The target is phosphoribosyl-ATP diphosphatase, or possibly one domain of it: MGMFEDVGAFHRKFGLDRSDAGPPKLLSEGDSKFRFDFMMEELLEYKLAVEEGSLQKAADALLDLVYVALGTGHMMGLPWGELWDTVQRANMAKERATGGDDDRSKRKNSLDVVKPAGWKPPDADQRAILNRRIAWWYDEMNAGKPVGDHDGR

The starting binder is a nanobody, numbered sequentially like the target: QVQLQESGGGLVQPGGSLRLSCAASGRISRNYDPSWFRQAPGKEREFVAVAYVIPGEKFYADSVQGRFTVSRDDAKNTVYLQMNSLKPEDTAVYYCAILLIGPGEKNKFYWGQGTQVTVSS

Structure prediction before any mutation:
Amino acid sequence: MGMFEDVGAFHRKFGLDRSDAGPPKLLSEGDSKFRFDFMMEELLEYKLAVEEGSLQKAADALLDLVYVALGTGHMMGLPWGELWDTVQRANMAKERATGGDDDRSKRKNSLDVVKPAGWKPPDADQRAILNRRIAWWYDEMNAGKPVGDHDGR
Amino acid sequence: QVQLQESGGGLVQPGGSLRLSCAASGRISRNYDPSWFRQAPGKEREFVAVAYVIPGEKFYADSVQGRFTVSRDDAKNTVYLQMNSLKPEDTAVYYCAILLIGPGEKNKFYWGQGTQVTVSS
């Protein structure tokens, strides 16, 4: 059972489940602002916990931030697992910088990662995944079948 | 409450182009996403394209990706489907549709009457 599925269960428990409302889509302007503010508060709590020297509070803030981000993706109806795989593929294709002076290193750090020649960003794969999911949703609704909850399995 | 009128269909040779229009009458809120469907003889009606109002992104069935372009003119309440590189398998009646999401009536579509597109050599 993954973290995205756990967040889905939380949403269902409290009637916050938006995954059956329509295809993958941005939230309303108001909901988008609310989720942004929520994530910003958790990020601030992480910063404050670090300044305070509290490992427990920093860990909690990070967990809360991840929980809110996953919840936002769930509300948007995202095929999370497929999208995550595109990011993981792109990140795992990066290479360690050869040194802090490596021109490809944005942070100029020997522990930074860089994009080798031929590296492919996840953008095209993500667009294809979203397009297929949206097209599938529209086809199913045209057939008169209600679209169920589709966790990012 | 919303009426949709398609136009622009016709007979075209393979490789040709057509532009379909869909004029909406009545007040359309910002909570609609216009779309195109098509139905070939003896087949189920199938999704072709959707133009999200927010954020203005567009999505397509795999069979038309790269050949068809959906667009909107909000000032005229009109949606277009530019169809390029047409193939005989694109022959169908094309329908404009508007999806509304509202309380108690999930995912309700409003349909136009359709316009015939025939691609034949």

All structures and effects on binding here are computed predictions, and none has been measured.

Here is what Y52Q/G102L/N107P/K108Y is predicted to do to the starting binder: it raises affinity. In CDR2, Q52 keeps the tyrosine's hydrogen bond to the backbone of target P24 and its packing against K25, but gives up I134. In CDR3, P107 still lies against target M141 and adds W137, a nonpolar surface that suits a proline ring. Positions 102 and 108 make no lasting contact before or after. The credit cannot be divided among the four changes, and all carry forward as the running best.

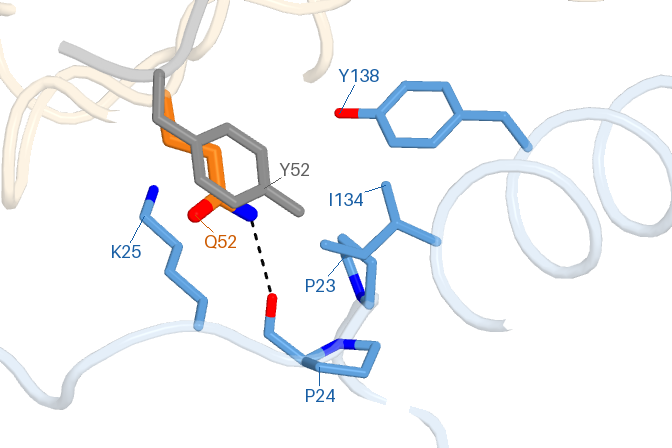
Y52Q near target P24, K25 and I134, with the old side chain gray, the new one orange and target residues blue. In every panel, a dashed line is a polar contact in that particular model; the discussion ignores those that don't recur across predictions.

Q52W/I54W/E57D/L99F seems to diminish predicted affinity. W52 trades the hydrogen bond to the target's P24 backbone for one to Y138, and rests against P23, K25 and I134. W54 hydrogen-bonds to target K25 and L27 and packs against E29, where isoleucine only grazed the loop. F99 keeps the leucine's partners, target W137 and Y138, and position 57 stays out of contact. The added contacts bring no net benefit, and no single change can be blamed.

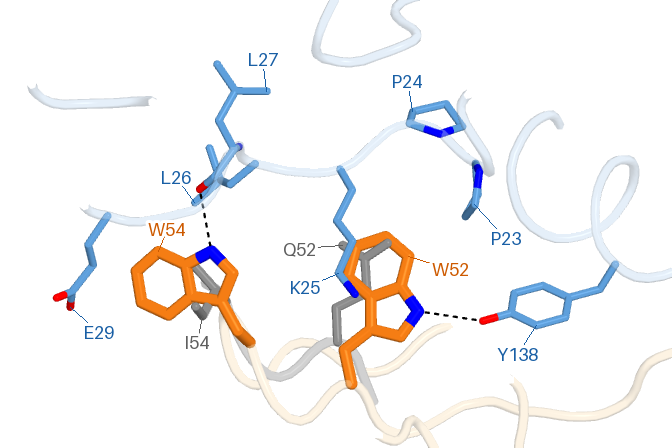
Q52W and I54W beside target residues P23 to L27, E29 and Y138.

The modelled interface after D33L is much less stable than that of the running best. D33, in CDR1, forms a salt bridge with target K25. Leucine is similar in size but offers nothing to the lysine's positive charge, which may be why the mutant finds no reliable placement on the target.

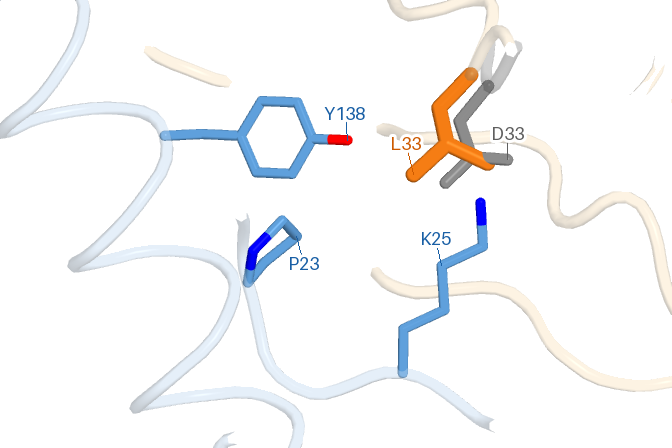
D33L, overlaid on the running best's pose, near target P23, K25 and Y138.

When it comes to F59K, predicted binding gets much worse. F59, in CDR2, lays its ring against N131 and I134 on a target helix. Lysine replaces that flat, nonpolar face with a flexible, charged chain, probably a poor partner for I134, and the binding mode becomes uncertain.

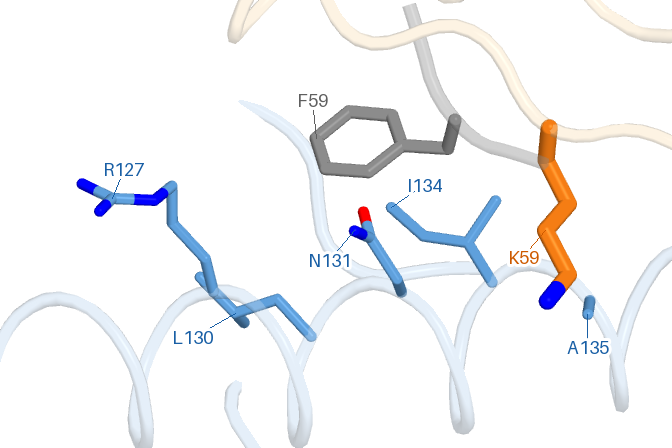
F59K beside target R127, L130, N131, I134 and A135.

Here is what D33S does in the prediction: it lowers affinity sharply, leaving no well-defined complex. Serine is polar and can form hydrogen bonds, but it is short and neutral and cannot replace the salt bridge to target K25. Together with the leucine result, this suggests that position 33 needs the negative charge.

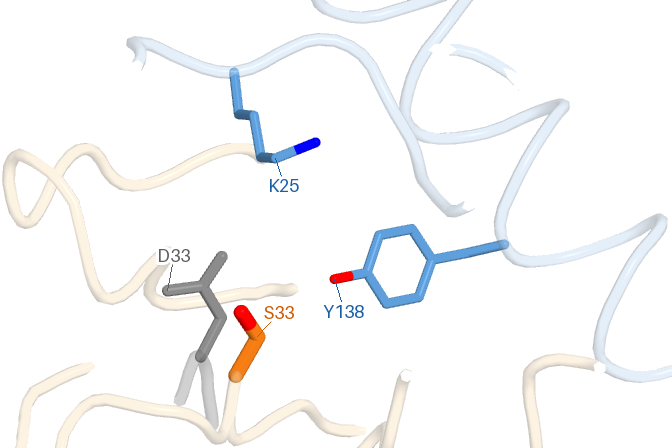
D33S with target K25 and Y138.

F59I seems to diminish modelled affinity, though less severely than F59K. I59 still contacts target N131 and I134, but the backbone of binder Y60 loses its hydrogen bond to N131. New packing of binder I54, L99 and F109 against target L26, P23 and W137, respectively, does not compensate. A branched hydrocarbon appears to be only a partial substitute for the ring.

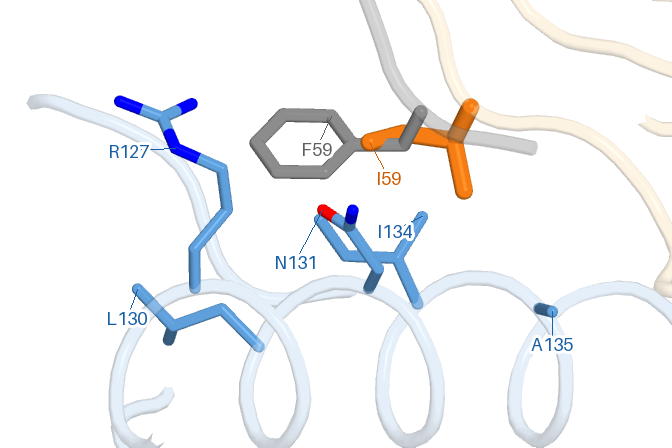
F59I beside target R127, L130, N131, I134 and A135.

The predicted interface after Q52N is less stable. Asparagine has the same amide as glutamine on a chain one carbon shorter. The hydrogen bond to the target's P24 backbone disappears, and packing against K25 dwindles to a light touch. The binder also shifts, and its P55 leaves target L26. Reach seems to matter at position 52.

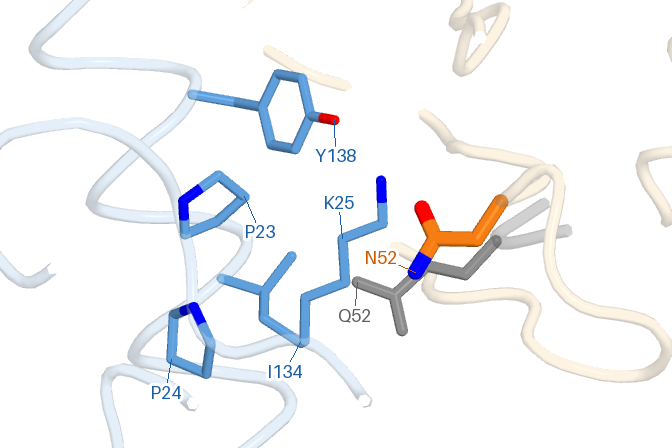
Q52N near target P23, P24, K25, I134 and Y138.

As for D33G/V50A/I54D/L99H, computed binding gets much worse, with no dependable pose. The changes remove the charge that pairs with target K25, shrink the valine against Y138, put an acid beside L26 and L27, and bring a polar ring to W137 and Y138. Given the earlier mutants at position 33, D33G could be enough to explain this, so little can be concluded about the other three.

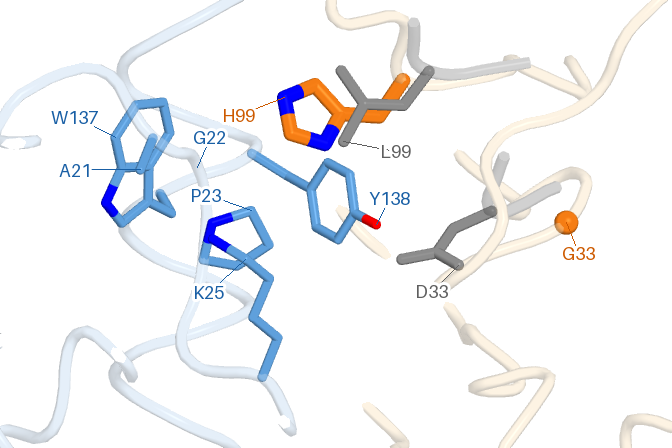
L99H and D33G with target A21, G22, P23, K25, W137 and Y138.

Here is what V50F is expected to do to this binder: it lowers affinity greatly. V50, in CDR2, packs against target Y138, which binder F37, F47, L99 and F109 also surround. Phenylalanine could stack with a tyrosine in principle, but the mutant does not dock convincingly. There is probably no room for another ring.

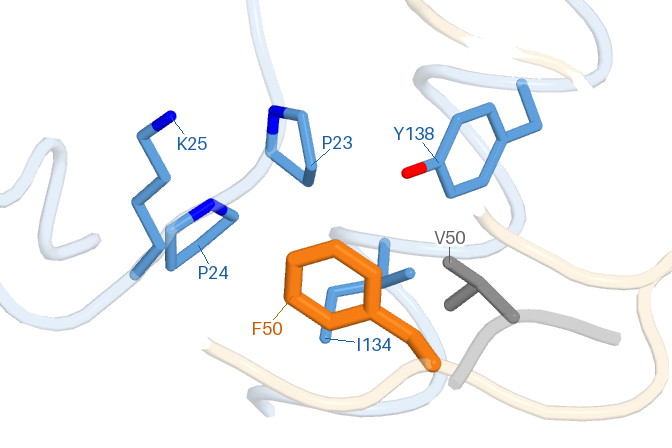
V50F near target P23, P24, K25, I134 and Y138.

F59E seems to diminish predicted affinity steeply. Glutamate puts a carboxylate where the ring covered target N131 and I134, and no trustworthy pose emerges. Both charges have now fared much worse than phenylalanine, and isoleucine less badly, which points to a need for nonpolar packing here.

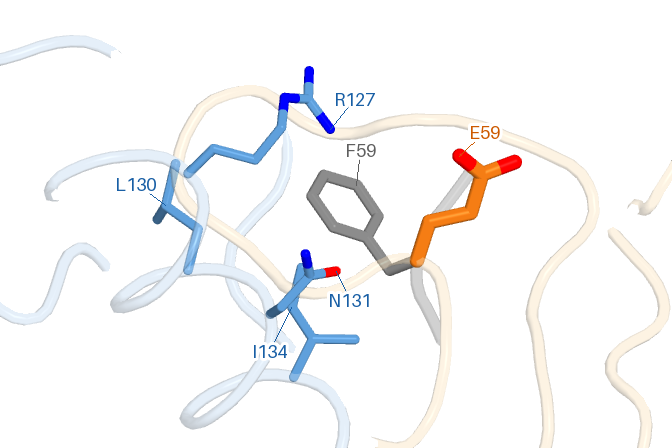
F59E, overlaid on the running best's pose, near target R127, L130, N131 and I134.

The computed interface after V50L is far less stable, and the binder's placement is unresolved. Leucine is hydrophobic like valine, but it is one carbon larger and branches farther from the backbone. As with phenylalanine, the likely problem is fit: the space beside target Y138 seems to suit a compact side chain.

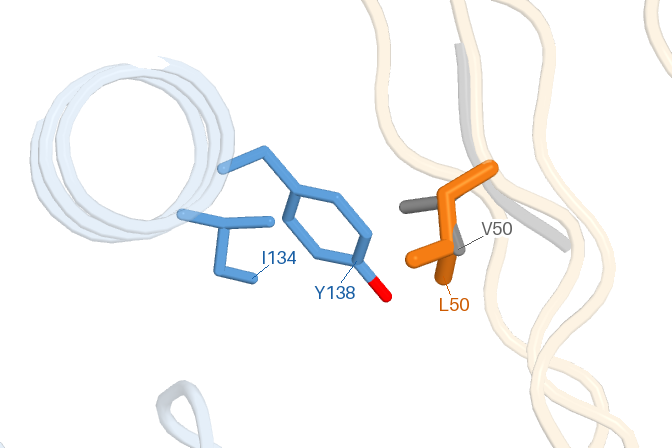
V50L, overlaid on the running best's pose, with target I134 and Y138.

When it comes to S35G/P55Y/F59I/I101L, predicted binding gets much worse, and no credible complex forms. In the running best, S35 touches target Y138, P55 touches L26, F59 covers N131 and I134, and I101 meets A21. F59I alone was a smaller setback, so the other changes probably add to the damage, though their shares are unknown.

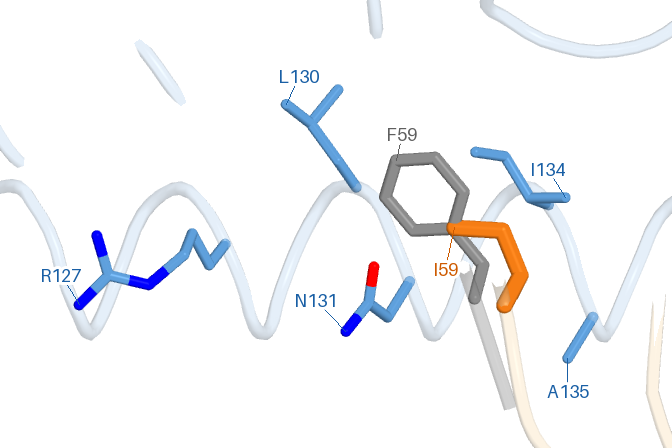
The F59I change of this mutant, with target R127, L130, N131, I134 and A135.

Here is what F109G does in the model: it lowers affinity drastically. F109, in CDR3, lies against target Y138 and M141, both good partners for an aromatic ring. Glycine removes that surface and may also loosen the loop. The mutant has no settled position on the target.

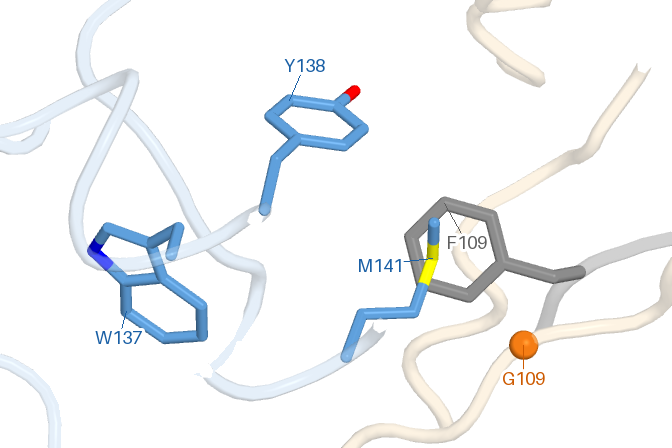
F109G beside target W137, Y138 and M141.

V53W seems to enhance predicted affinity. Neither valine nor tryptophan at this CDR2 position makes lasting contact with the target, and the only difference seen elsewhere is that binder L99 loses its packing against target Y138. The contacts do not explain the gain, although an indirect effect on the loop's shape is possible. V53W joins the running best.

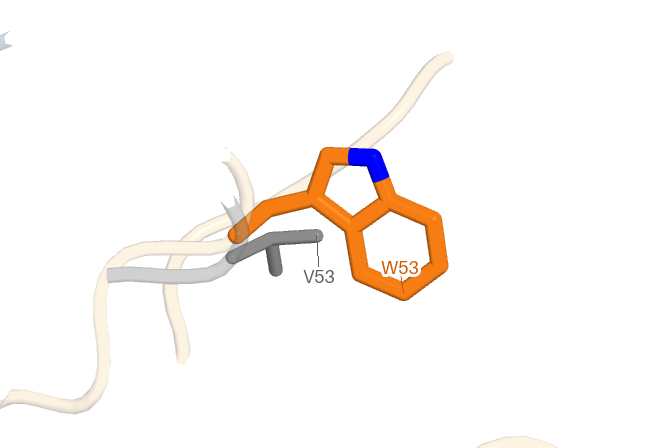
V53W, with no target residue close enough to be drawn.

The modelled interface after Q52V is far less stable than that of the new running best, and the pose is no longer reliable. Valine's short, nonpolar side chain cannot reproduce the glutamine's hydrogen bond to the target's P24 backbone. This agrees with Q52N in suggesting that the position needs a hydrogen-bonding group with enough reach.

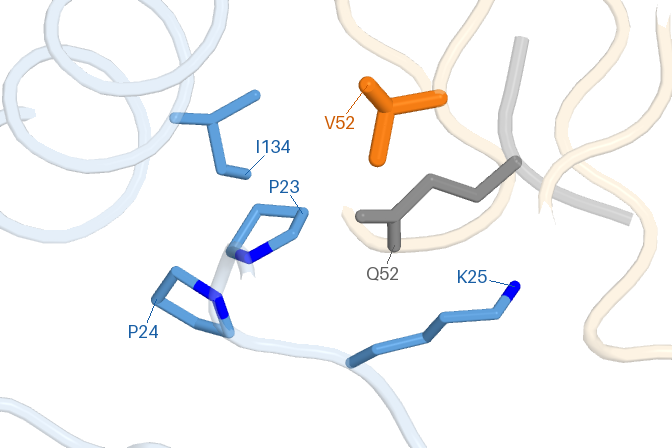
Q52V near target P23, P24, K25 and I134.

With I54K, predicted binding stays about where it was. I54 only brushes target L26, whereas K54 forms a salt bridge with E29, and binder F59 picks up target L130. A salt bridge at the edge of an interface competes with water, which may explain why it adds nothing clear. The running best keeps I54.

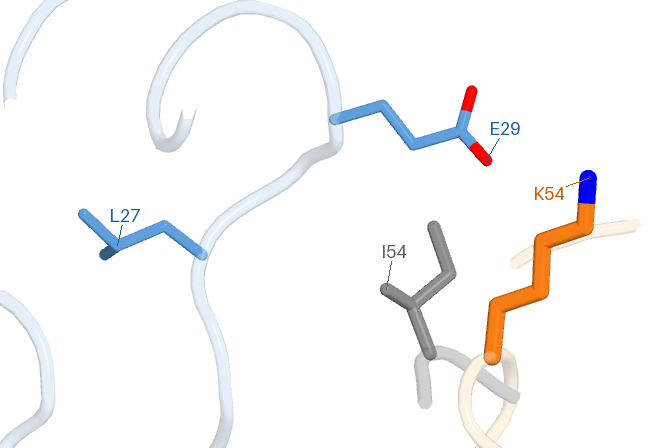
I54K with target L27 and E29.

Here is what L99I is predicted to do: it lowers affinity greatly. I99, in CDR3, keeps the leucine's contact with target W137 and adds Y138, while binder I101 and Y108 gain target W137 and R153, respectively. Binder S35 loses target Y138, and binder R45 exchanges one backbone hydrogen bond with target N142 for another. These shifts do not account for so large a drop. Isoleucine's branching close to the backbone may fit the loop poorly.

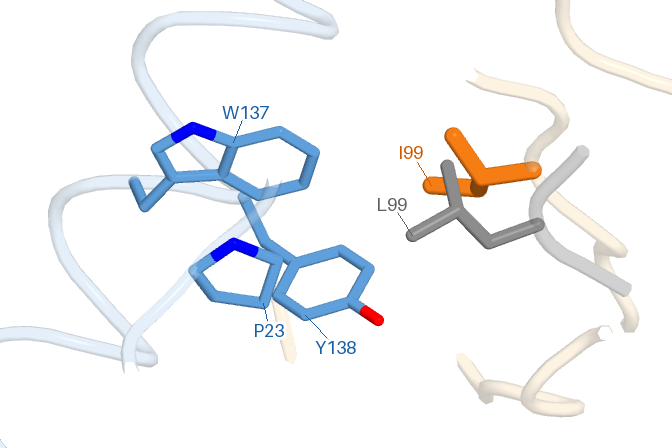
L99I beside target P23, W137 and Y138.

P55G seems to enhance computed affinity. P55, in CDR2, packs against target L26, and glycine hardly reaches it, so direct contact does not explain the gain. Removing proline's backbone restraint may let the loop settle better: in this mutant, the neighboring I54 packs against target L26 and L27. P55G is carried forward.

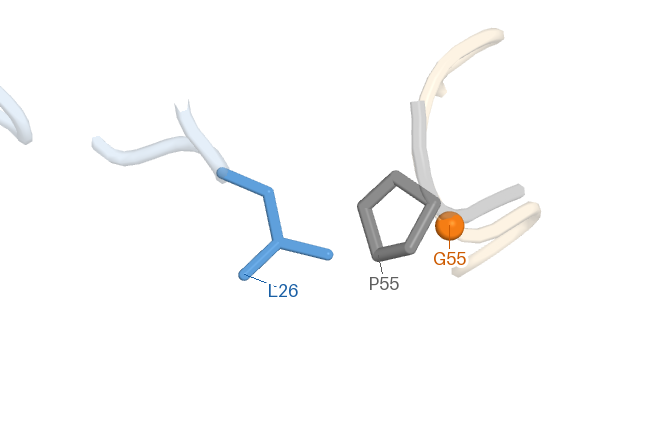
P55G beside target L26.

The best design overall is Y52Q/V53W/P55G/G102L/N107P/K108Y. It is predicted to bind far better than the starting nanobody, although confidence in its modelled interface is only moderate.

Its sequence is: QVQLQESGGGLVQPGGSLRLSCAASGRISRNYDPSWFRQAPGKEREFVAVAQWIGGEKFYADSVQGRFTVSRDDAKNTVYLQMNSLKPEDTAVYYCAILLILPGEKPYFYWGQGTQVTVSS

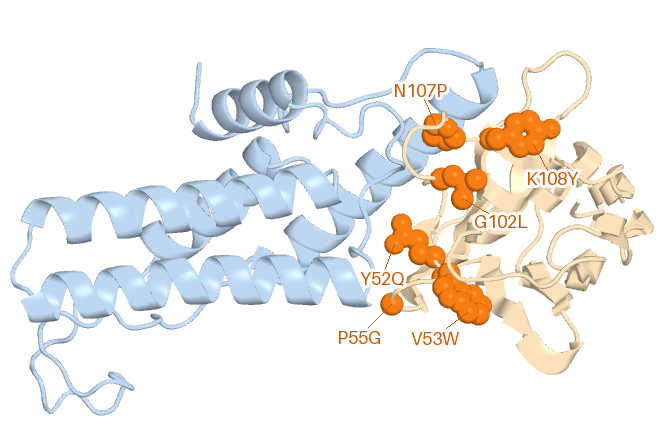
The final complex, with the target pale blue, the binder pale orange and the side chains that differ from the start as orange spheres.

The predictions favor a binder that covers the target's helical surface from N131 to N142 while holding the loop around K25. Target Y138 is central, surrounded by binder S35, F37, F47, V50, L99 and F109. Here the model prefers a compact valine at 50 to leucine or phenylalanine, leucine at 99 to isoleucine, and a ring at 109 to glycine. Against target N131 and I134, position 59 does best as phenylalanine, worse as isoleucine and very poorly with either charge. Binder P107 packs against target D20, W137 and M141, though its effect was never isolated. In the framework, R45, F47 and Y60 hydrogen-bond to target N142, D139 and N131, respectively, and W111 packs against N142; none of these was varied.

On the loop side, the predictions favor an aspartate at binder position 33 to pair with target K25, and a side chain at 52 that can hydrogen-bond to the target's P24 backbone, as glutamine and tyrosine do. The rest of this CDR2 stretch is more adaptable: W53 and G55 improve predicted binding without adding contacts of their own, and 54 accepts isoleucine or lysine. The changes to avoid are neutralizing D33, shortening Q52, enlarging V50, charging position 59, and reshaping or removing the hydrophobic side chains around target W137, Y138 and M141.